# Interface mutations in a minibinder against a bacterial nucleotidyltransferase family protein

Target, a nucleotidyltransferase family protein: MNLMKILQNKKEEILSIAQSHGAISLRLFGSLARGDDHPESDIDFLVEMEPGRSLLDLIAMKHEIEDLIHKKVDVLTEQALSPYIRKDVLRDSIAL

Starting minibinder, 83 residues: MSEEREEERFFLVLLLFSAAIEFSREGRYDLAGFVFRVLERMVPGDELERIMELYKEHEPRVSGISPDLRDALARIAERYLRR

Computed backbone of the complex, before any changes:
Amino acid sequence: MNLMKILQNKKEEILSIAQSHGAISLRLFGSLARGDDHPESDIDFLVEMEPGRSLLDLIAMKHEIEDLIHKKVDVLTEQALSPYIRKDVLRDSIAL
Amino acid sequence: MSEEREEERFFLVLLLFSAAIEFSREGRYDLAGFVFRVLERMVPGDELERIMELYKEHEPRVSGISPDLRDALARIAERYLRR
């Protein structure tokens, strides 16, 4: 089963986890968003967080999604992106 | 090595973790991420999980690193992130 299919099968659960930790939005970026992924690719999420949240929420979100789908996940905010790639990532990102 | 040195190491890791949390609360997730990646290389993953749980349980007592340490970490992190 490819990575996108795994995500679609678990979409509501992934969104529920993200929302419980203060995510206002959750998008995909990286190889999966570009269609360049393979089975061992990381799954890269771009998140916007409620004010007052912290790194603890991002770490919990990452771990809970990883436990759900059994794939390595990275969770980043826009500000954590390198300035050199930020525009490209934002342009290419897609809604889960 | 001695228990005193291990206690000093634990306290340092806790201070760095507190700094990462403070950066993220300010919206500086770039600085927070840098400090946390340093922590991940310094300590085993299960030890880091234990520290996170202790921090959440005792948060009011461990927050508030010195401004000088905060500024030094920010300067180092910003230099790394520009590359």
């Amino acid at each position: 089963m490819n990575l996108m299919k795994i995500l679609q099968n678990k979409k509501e659960e992934i969104l529920s986890i993200a929302q419980s930790h203060g995510a206002i939005s959750l998008r995909l970026f990286g190889s999966l968003a570009r269609g360049d992924d393979h089975p061992e690719s990381d799954i890269d999420f771009l998140v916007e967080m409620e004010p007052g949240r912290s790194l603890l929420d991002l770490i919990a979100m990452k771990h809970e999604i990883e436990d759900l789908i059994h794939k390595k996940v990275d969770v980043l905010t826009e500000q954590a992106l390198s300035p050199y790639i930020r525009k490209d990532v934002l342009r290419d990102s897609i809604a889960l | 090595m001695s228990e005193e040195r291990e206690e000093e190491r634990f306290f340092l890791v806790l201070l760095l973790f507190s700094a990462a949390i403070e950066f993220s609360r300010e919206g500086r997730y770039d600085l927070a991420g840098f400090v946390f990646r340093v922590l991940e290389r310094m300590v085993p993953g299960d030890e880091l999980e234990r520290i996170m749980e202790l921090y959440k349980e005792h948060e009011p007592r461990v927050s508030g690193i010195s401004p000088d340490l905060r500024d030094a970490l920010a300067r180092i992190a910003e230099r790394y992130l520009r590359r």

The site centres on a hydrophobic stretch of target helix carrying L55, L56, L58 and I59, preceded by loop residues R53 and S54. Binder helices 1 and 3 lie against this stretch, while helix 2 also reaches target T77 and Q79. All structures and binding effects described here are computed, not measured.

Each mutant is made from, and compared with, the reference, meaning the best design so far. Mutated positions always belong to the binder.

## The patch around target L55

The first mutant carries I to V at position 21, G to Y at position 27 and F to R at position 36. Under these mutations, predicted affinity moves sharply downward. In the starting binder, I21 and F36 cover target L55, L56 and I59 between them, and G27 grazes target Q79. The mutant has no reliable pose. A charged arginine facing hydrophobic side chains is a plausible cause, although it is not tested alone.

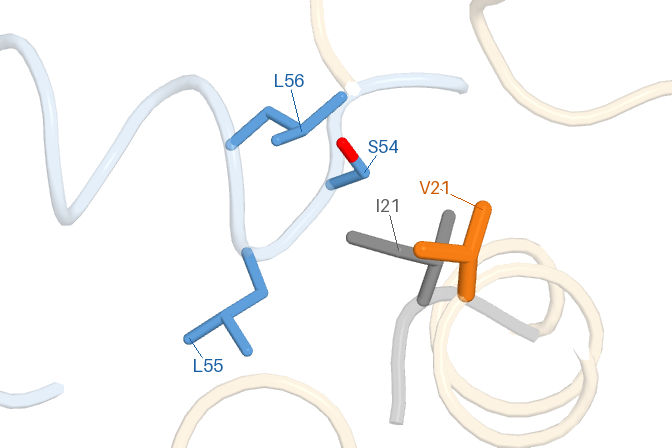
I to V at position 21, overlaid on the earlier pose, with the old side chain gray, the new one orange and target S54, L55 and L56 blue. These views use one predicted model apiece and draw its polar contacts as dashes; only those that persist from model to model count as bonds in the text.

With Y to Q at position 29 and R to Q at position 82, affinity will probably decrease greatly. Binder Y29 rests on target L58 and T77 and hydrogen bonds to the R53 backbone, whereas binder R82 only brushes target Y84. The mutant cannot be placed with confidence, and the missing aromatic ring seems the likelier reason.

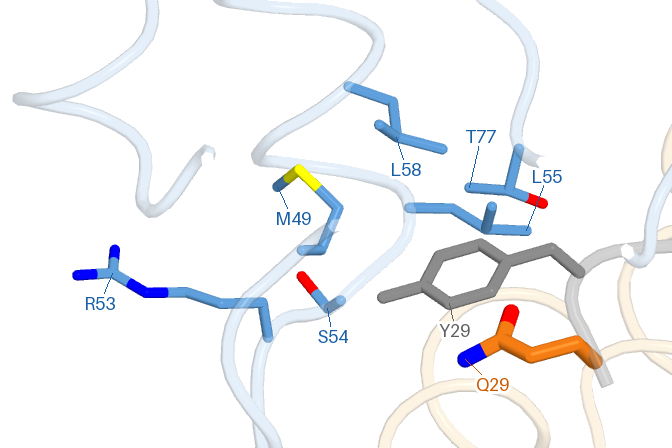
Y to Q at position 29, with target R53, L58 and T77.

S to L at position 24, E to G at position 49 and M to L at position 52 likely make a far poorer binder than the reference. Binder S24 hydrogen bonds to the target L55 backbone, M52 meets target I59, and E49 hardly reaches target H63. No dependable complex emerges. Leucine cannot replace the serine hydroxyl, and glycine may also loosen helix 3.

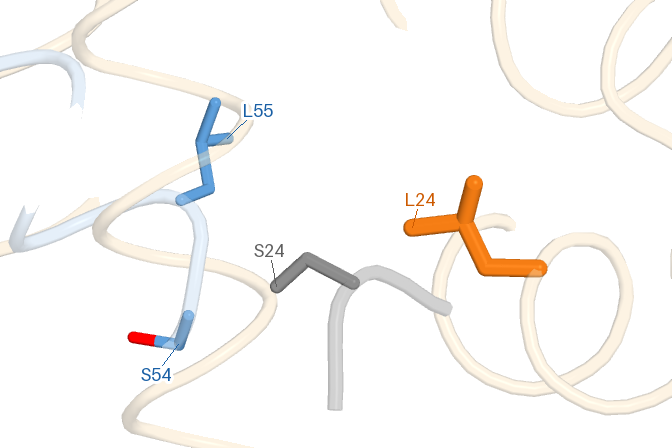
S to L at position 24, overlaid on the earlier pose beside target S54 and L55.

## Along the target helix, from L55 to D67

From what the model says, F to L at position 36 with E to R at position 49 likely enhances binding greatly. Binder R49 lies against target H63 and forms a salt bridge with D67, an acid that the original glutamate cannot complement. The smaller L36 keeps target L55 but gives up I59, which binder L48 now contacts. Charge pairing and repacking may both contribute, and both mutations enter the reference.

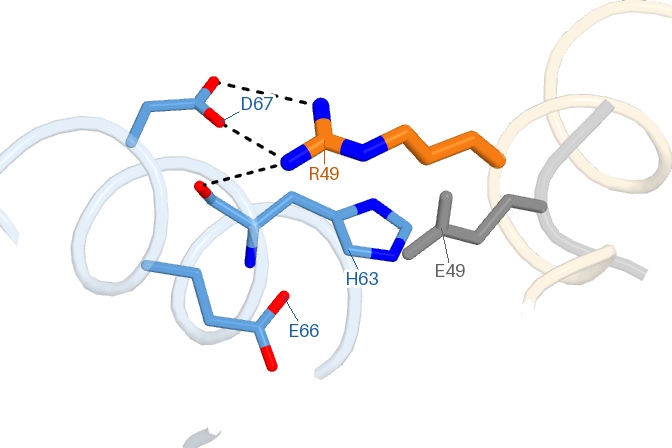
E to R at position 49 near target H63, E66 and D67, with the old binder overlaid on the new pose.

Under I to Y at position 21 and D to E at position 30, computed affinity falls steeply. In the reference, I21 sits on target L56 and D30 hydrogen bonds to target Q79. The mutant's placement is uncertain. Tyrosine may be too bulky here, or the longer glutamate may misalign the hydrogen bond.

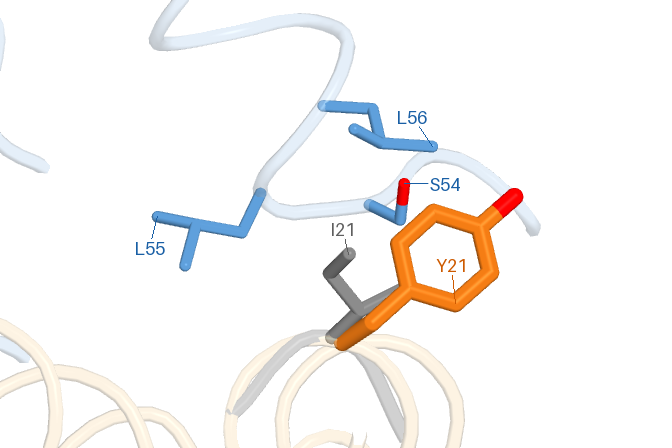
I to Y at position 21, overlaid on the earlier pose beside target S54, L55 and L56.

## The surface between target L58 and T77

Given Y to I at position 29 and R to F at position 83, affinity will probably drop a long way. Binder Y29 spans target L58 and T77, while the terminal R83 merely skims target Y84. No convincing pose remains, perhaps because a short, branched isoleucine cannot cover the same surface as a ring.

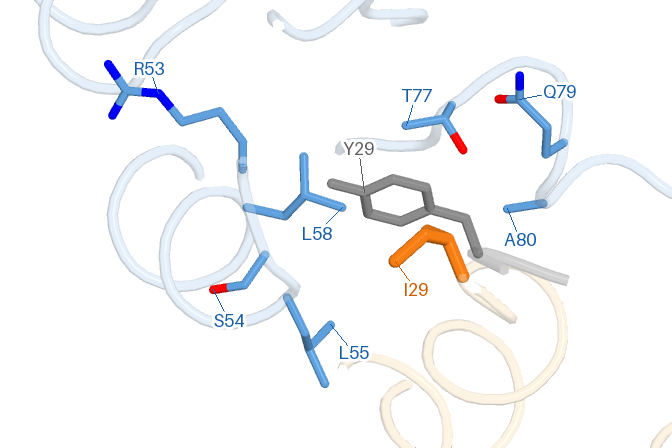
Y to I at position 29, with target L55, L58 and T77.

Y to L at position 29, M to F at position 52 and R to E at position 83 likely yield a much weaker binder. They replace the ring on target L58 and T77, a flexible methionine on target L56 and I59, and a marginal contact with target Y84. The mutant is not reliably positioned. Hydrophobicity alone may be insufficient at position 29, although the rigid F52 could also interfere.

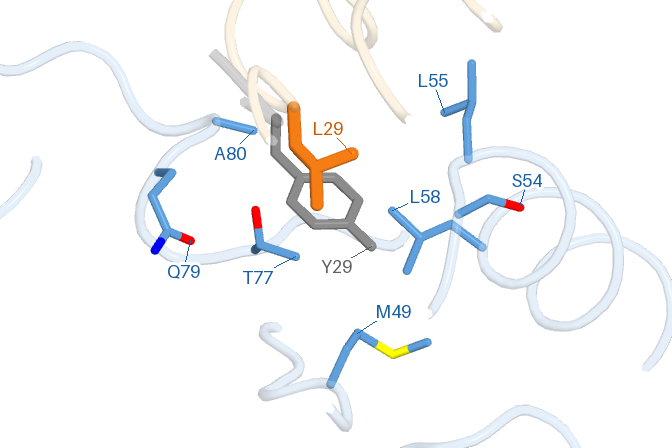
Y to L at position 29, with target M49, L58 and T77.

According to the model, Y to W at position 29 with G to P at position 64 likely enhances binding. Binder W29 retains target L58 and T77 and adds M49, S54 and L55. Position 64, in a loop, has no persistent target contact before or after. The broader ring is the more evident explanation, though proline could stiffen the loop. Both mutations are carried forward.

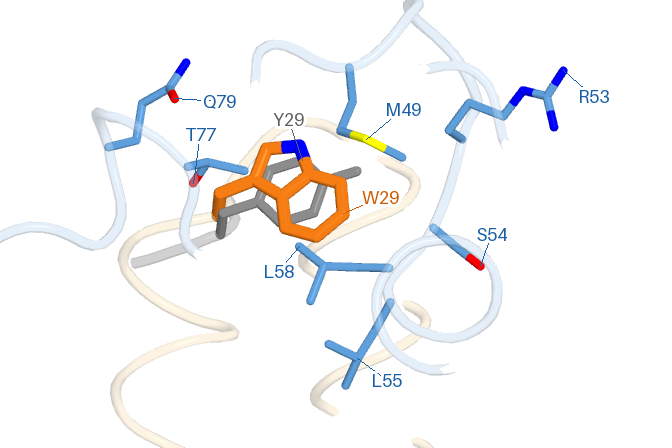
Y to W at position 29, with target M49, S54, L55, L58 and T77.

## The start of the target helix and its acidic flank

Under A to L at position 20 and L to F at position 36, predicted affinity moves far downward. Both old residues only graze target L55. The larger ones press on it, with L20 also reaching target L56 and F36 reaching target I59. Binder A32 gains target L55, and binder K56 hydrogen bonds to target H21 but approaches the like-charged R53. Meanwhile, binder F17, S24 and R25 lose their packing on target I59, L55 and S54, respectively. The added bulk appears to displace helix 1.

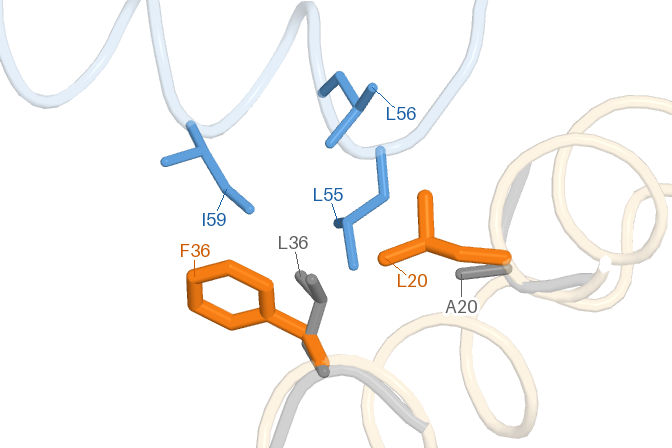
L to F at position 36 and A to L at position 20 near target L55, L56 and I59, with the old binder overlaid on the new pose.

With I to V at position 21, S to A at position 24 and D to E at position 68, affinity will probably decrease sharply. In the reference, I21 touches target L56, S24 bonds to the target L55 backbone, and D68 makes no lasting contact. The mutant lacks a trustworthy pose. As with leucine at position 24, loss of the hydroxyl is a reasonable suspect, though neither mutant isolates it.

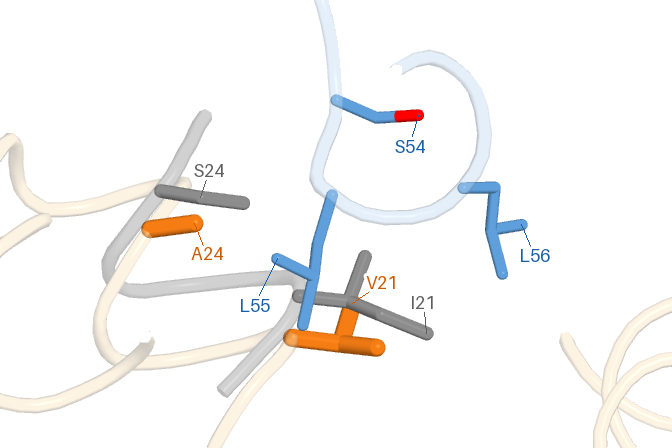
S to A at position 24 and I to V at position 21, with target S54, L55 and L56.

L to Y at position 36 and R to T at position 49 likely give a poorer binder than the reference. Binder Y36 covers target L55 and I59, W29 adds target R53, and K56 adds target L56. T49 still meets target H63, but the salt bridge to D67 disappears. The extra packing apparently fails to make up for it.

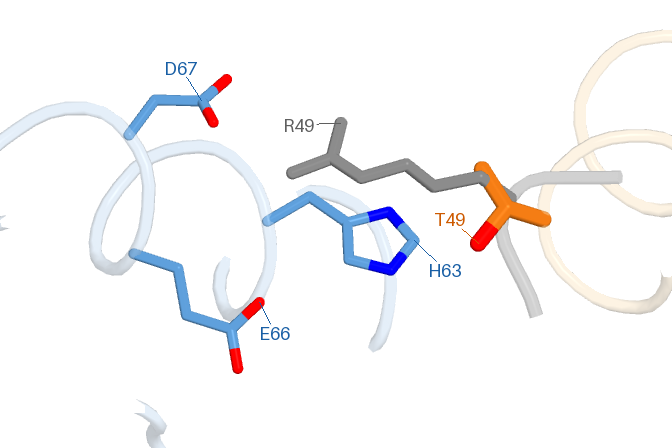
R to T at position 49, with target H63, E66 and D67.

The model indicates that I to E at position 21, R to K at position 25 and R to P at position 37 likely diminish binding greatly. Binder E21 keeps target L56 and gains hydrogen bonds to S54 and the backbone of L55 and L56. K25 preserves the contact with target S54, while P37 loses a faint one with target A80. Burying a carboxylate may cost more than its bonds return, and proline may distort helix 2.

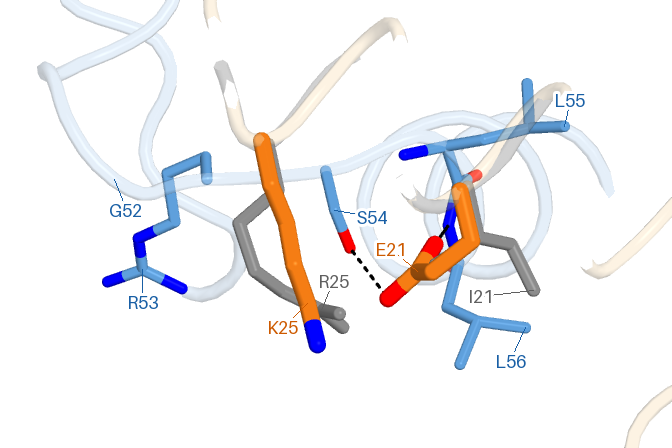
I to E at position 21 and R to K at position 25, with target S54, L55 and L56.

Under A to S at position 20 and R to K at position 49, modelled affinity moves downward. Position 20 grazes target L55 either way. Binder K49 stays against target H63 but makes no salt bridge with D67. Positive charge alone thus seems insufficient, and the reach and shape of arginine probably matter.

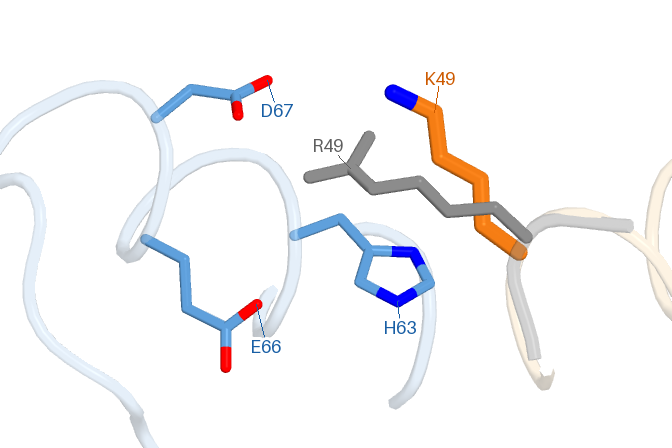
R to K at position 49, with target H63, E66 and D67.

Given I to T at position 21, R to L at position 25 and L to Q at position 36, affinity will probably fall substantially. Binder T21 retains only a light touch on target S54 and L56, L25 lies on target G52 and S54, and Q36 meets target L55. Two polar side chains now face the hydrophobic patch. This may outweigh gains elsewhere, including a hydrogen bond from binder R37 to the target A80 backbone.

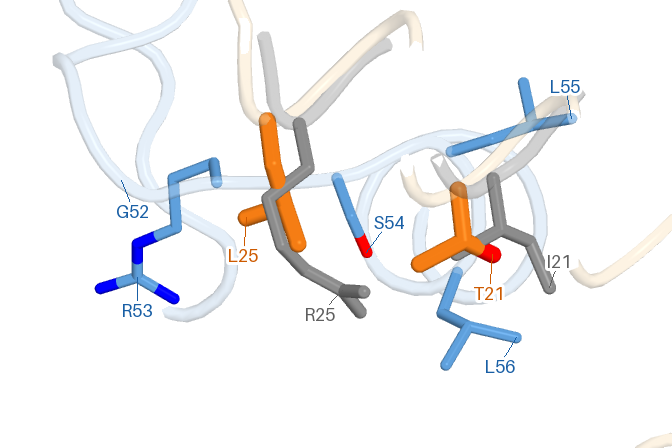
R to L at position 25 and I to T at position 21, with target G52, S54 and L56.

A to E at position 20, D to F at position 30 and D to S at position 46 likely produce a far weaker binder. In the reference, A20 lies near target L55, D30 contacts target Q79, and D46 forms a salt bridge with target K72. The mutant has no well-defined pose. A charge beside the target leucine and the loss of the bridging aspartate are both possible causes.

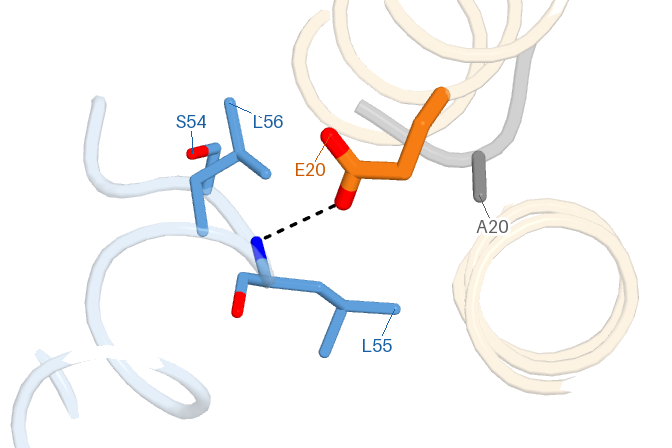
A to E at position 20, with target S54, L55 and L56.

## The target segment from V75 to P83

From what the model says, R to N at position 37 with L to I at position 81 likely has little effect on binding. Faint contacts with target A80 and P83 vanish, and binder M52 picks up target A60. These peripheral contacts appear to matter little, and the reference is unchanged.

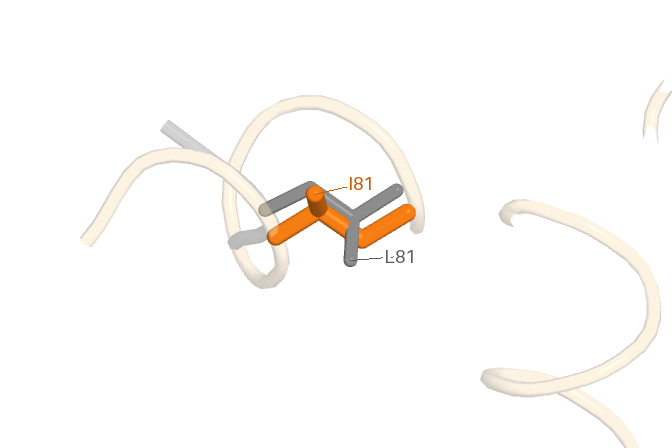
L to I at position 81, with no target residue near enough to be drawn.

Under L to I at position 15, I to V at position 21 and G to Q at position 33, predicted affinity moves upward. Where glycine has no stable contact, binder Q33 hydrogen bonds to the backbone of target V75 and T77 and to the T77 side chain, and lies against L76 and A80. An amide both donates and accepts hydrogen bonds, which suits an exposed strand edge and probably explains much of the gain.

Binder V21 keeps target L56, and position 15 stays out of contact. Binder L36, L48 and M52 gain target I59, H63 and A60, respectively. All three mutations join the reference, suggesting that the earlier V21 mutants suffer mainly from their other changes.

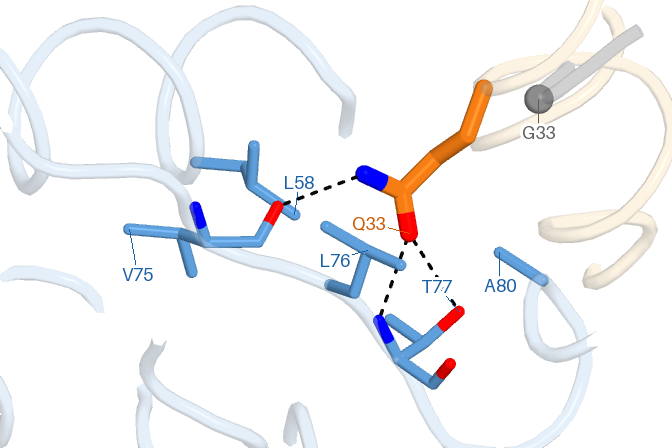
G to Q at position 33, with target V75, L76, T77 and A80.

## The face formed by target L56 and I59

With F to L at position 17 and H to S at position 58, affinity will probably decrease. Binder F17 covers target L56 and I59, whereas L17 holds neither. Binder L48 and M52 also lose target H63 and A60. Position 58 has no consistent contact in either form, so the lost ring is the likelier cause. Neither mutation is kept.

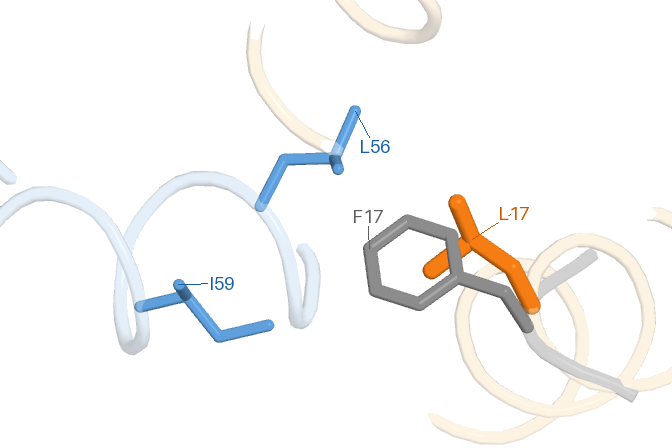
F to L at position 17, with target L56 and I59.

## The whole interface

The best design overall is: MSEEREEERFFLVLILFSAAVEFSREGRWDLAQFVLRVLERMVPGDELRRIMELYKEHEPRVSPISPDLRDALARIAERYLRR

It differs from the start by I15, V21, W29, Q33, L36, R49 and P64. It is predicted to bind far better, with a confidently modelled interface.

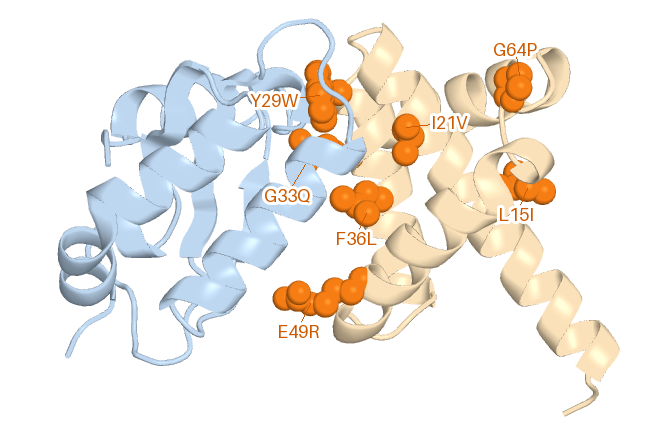
The final complex, with the target pale blue, the binder pale orange and the side chains that differ from the start as orange spheres.

The predictions favor a closely fitted hydrophobic cover for target L55, L56 and I59: an aromatic ring at binder position 17, modest aliphatic residues at 21 and 36, and a small residue at 20, supported by L48, M52 and Y55. At position 29 they favor a large aromatic, with tryptophan the best of those tried.

Around this core, they favor three polar anchors: serine at 24 for the target L55 backbone, glutamine at 33 for target V75 and T77, and arginine at 49 for target D67. Because the mutations come in groups, these assignments remain inferences. The predictions disfavor added bulk or polarity at 20, 21 and 36, loss of the rings at 17 and 29, removal of the hydroxyl at 24, and shorter side chains at 49, even where the mutant gains other contacts.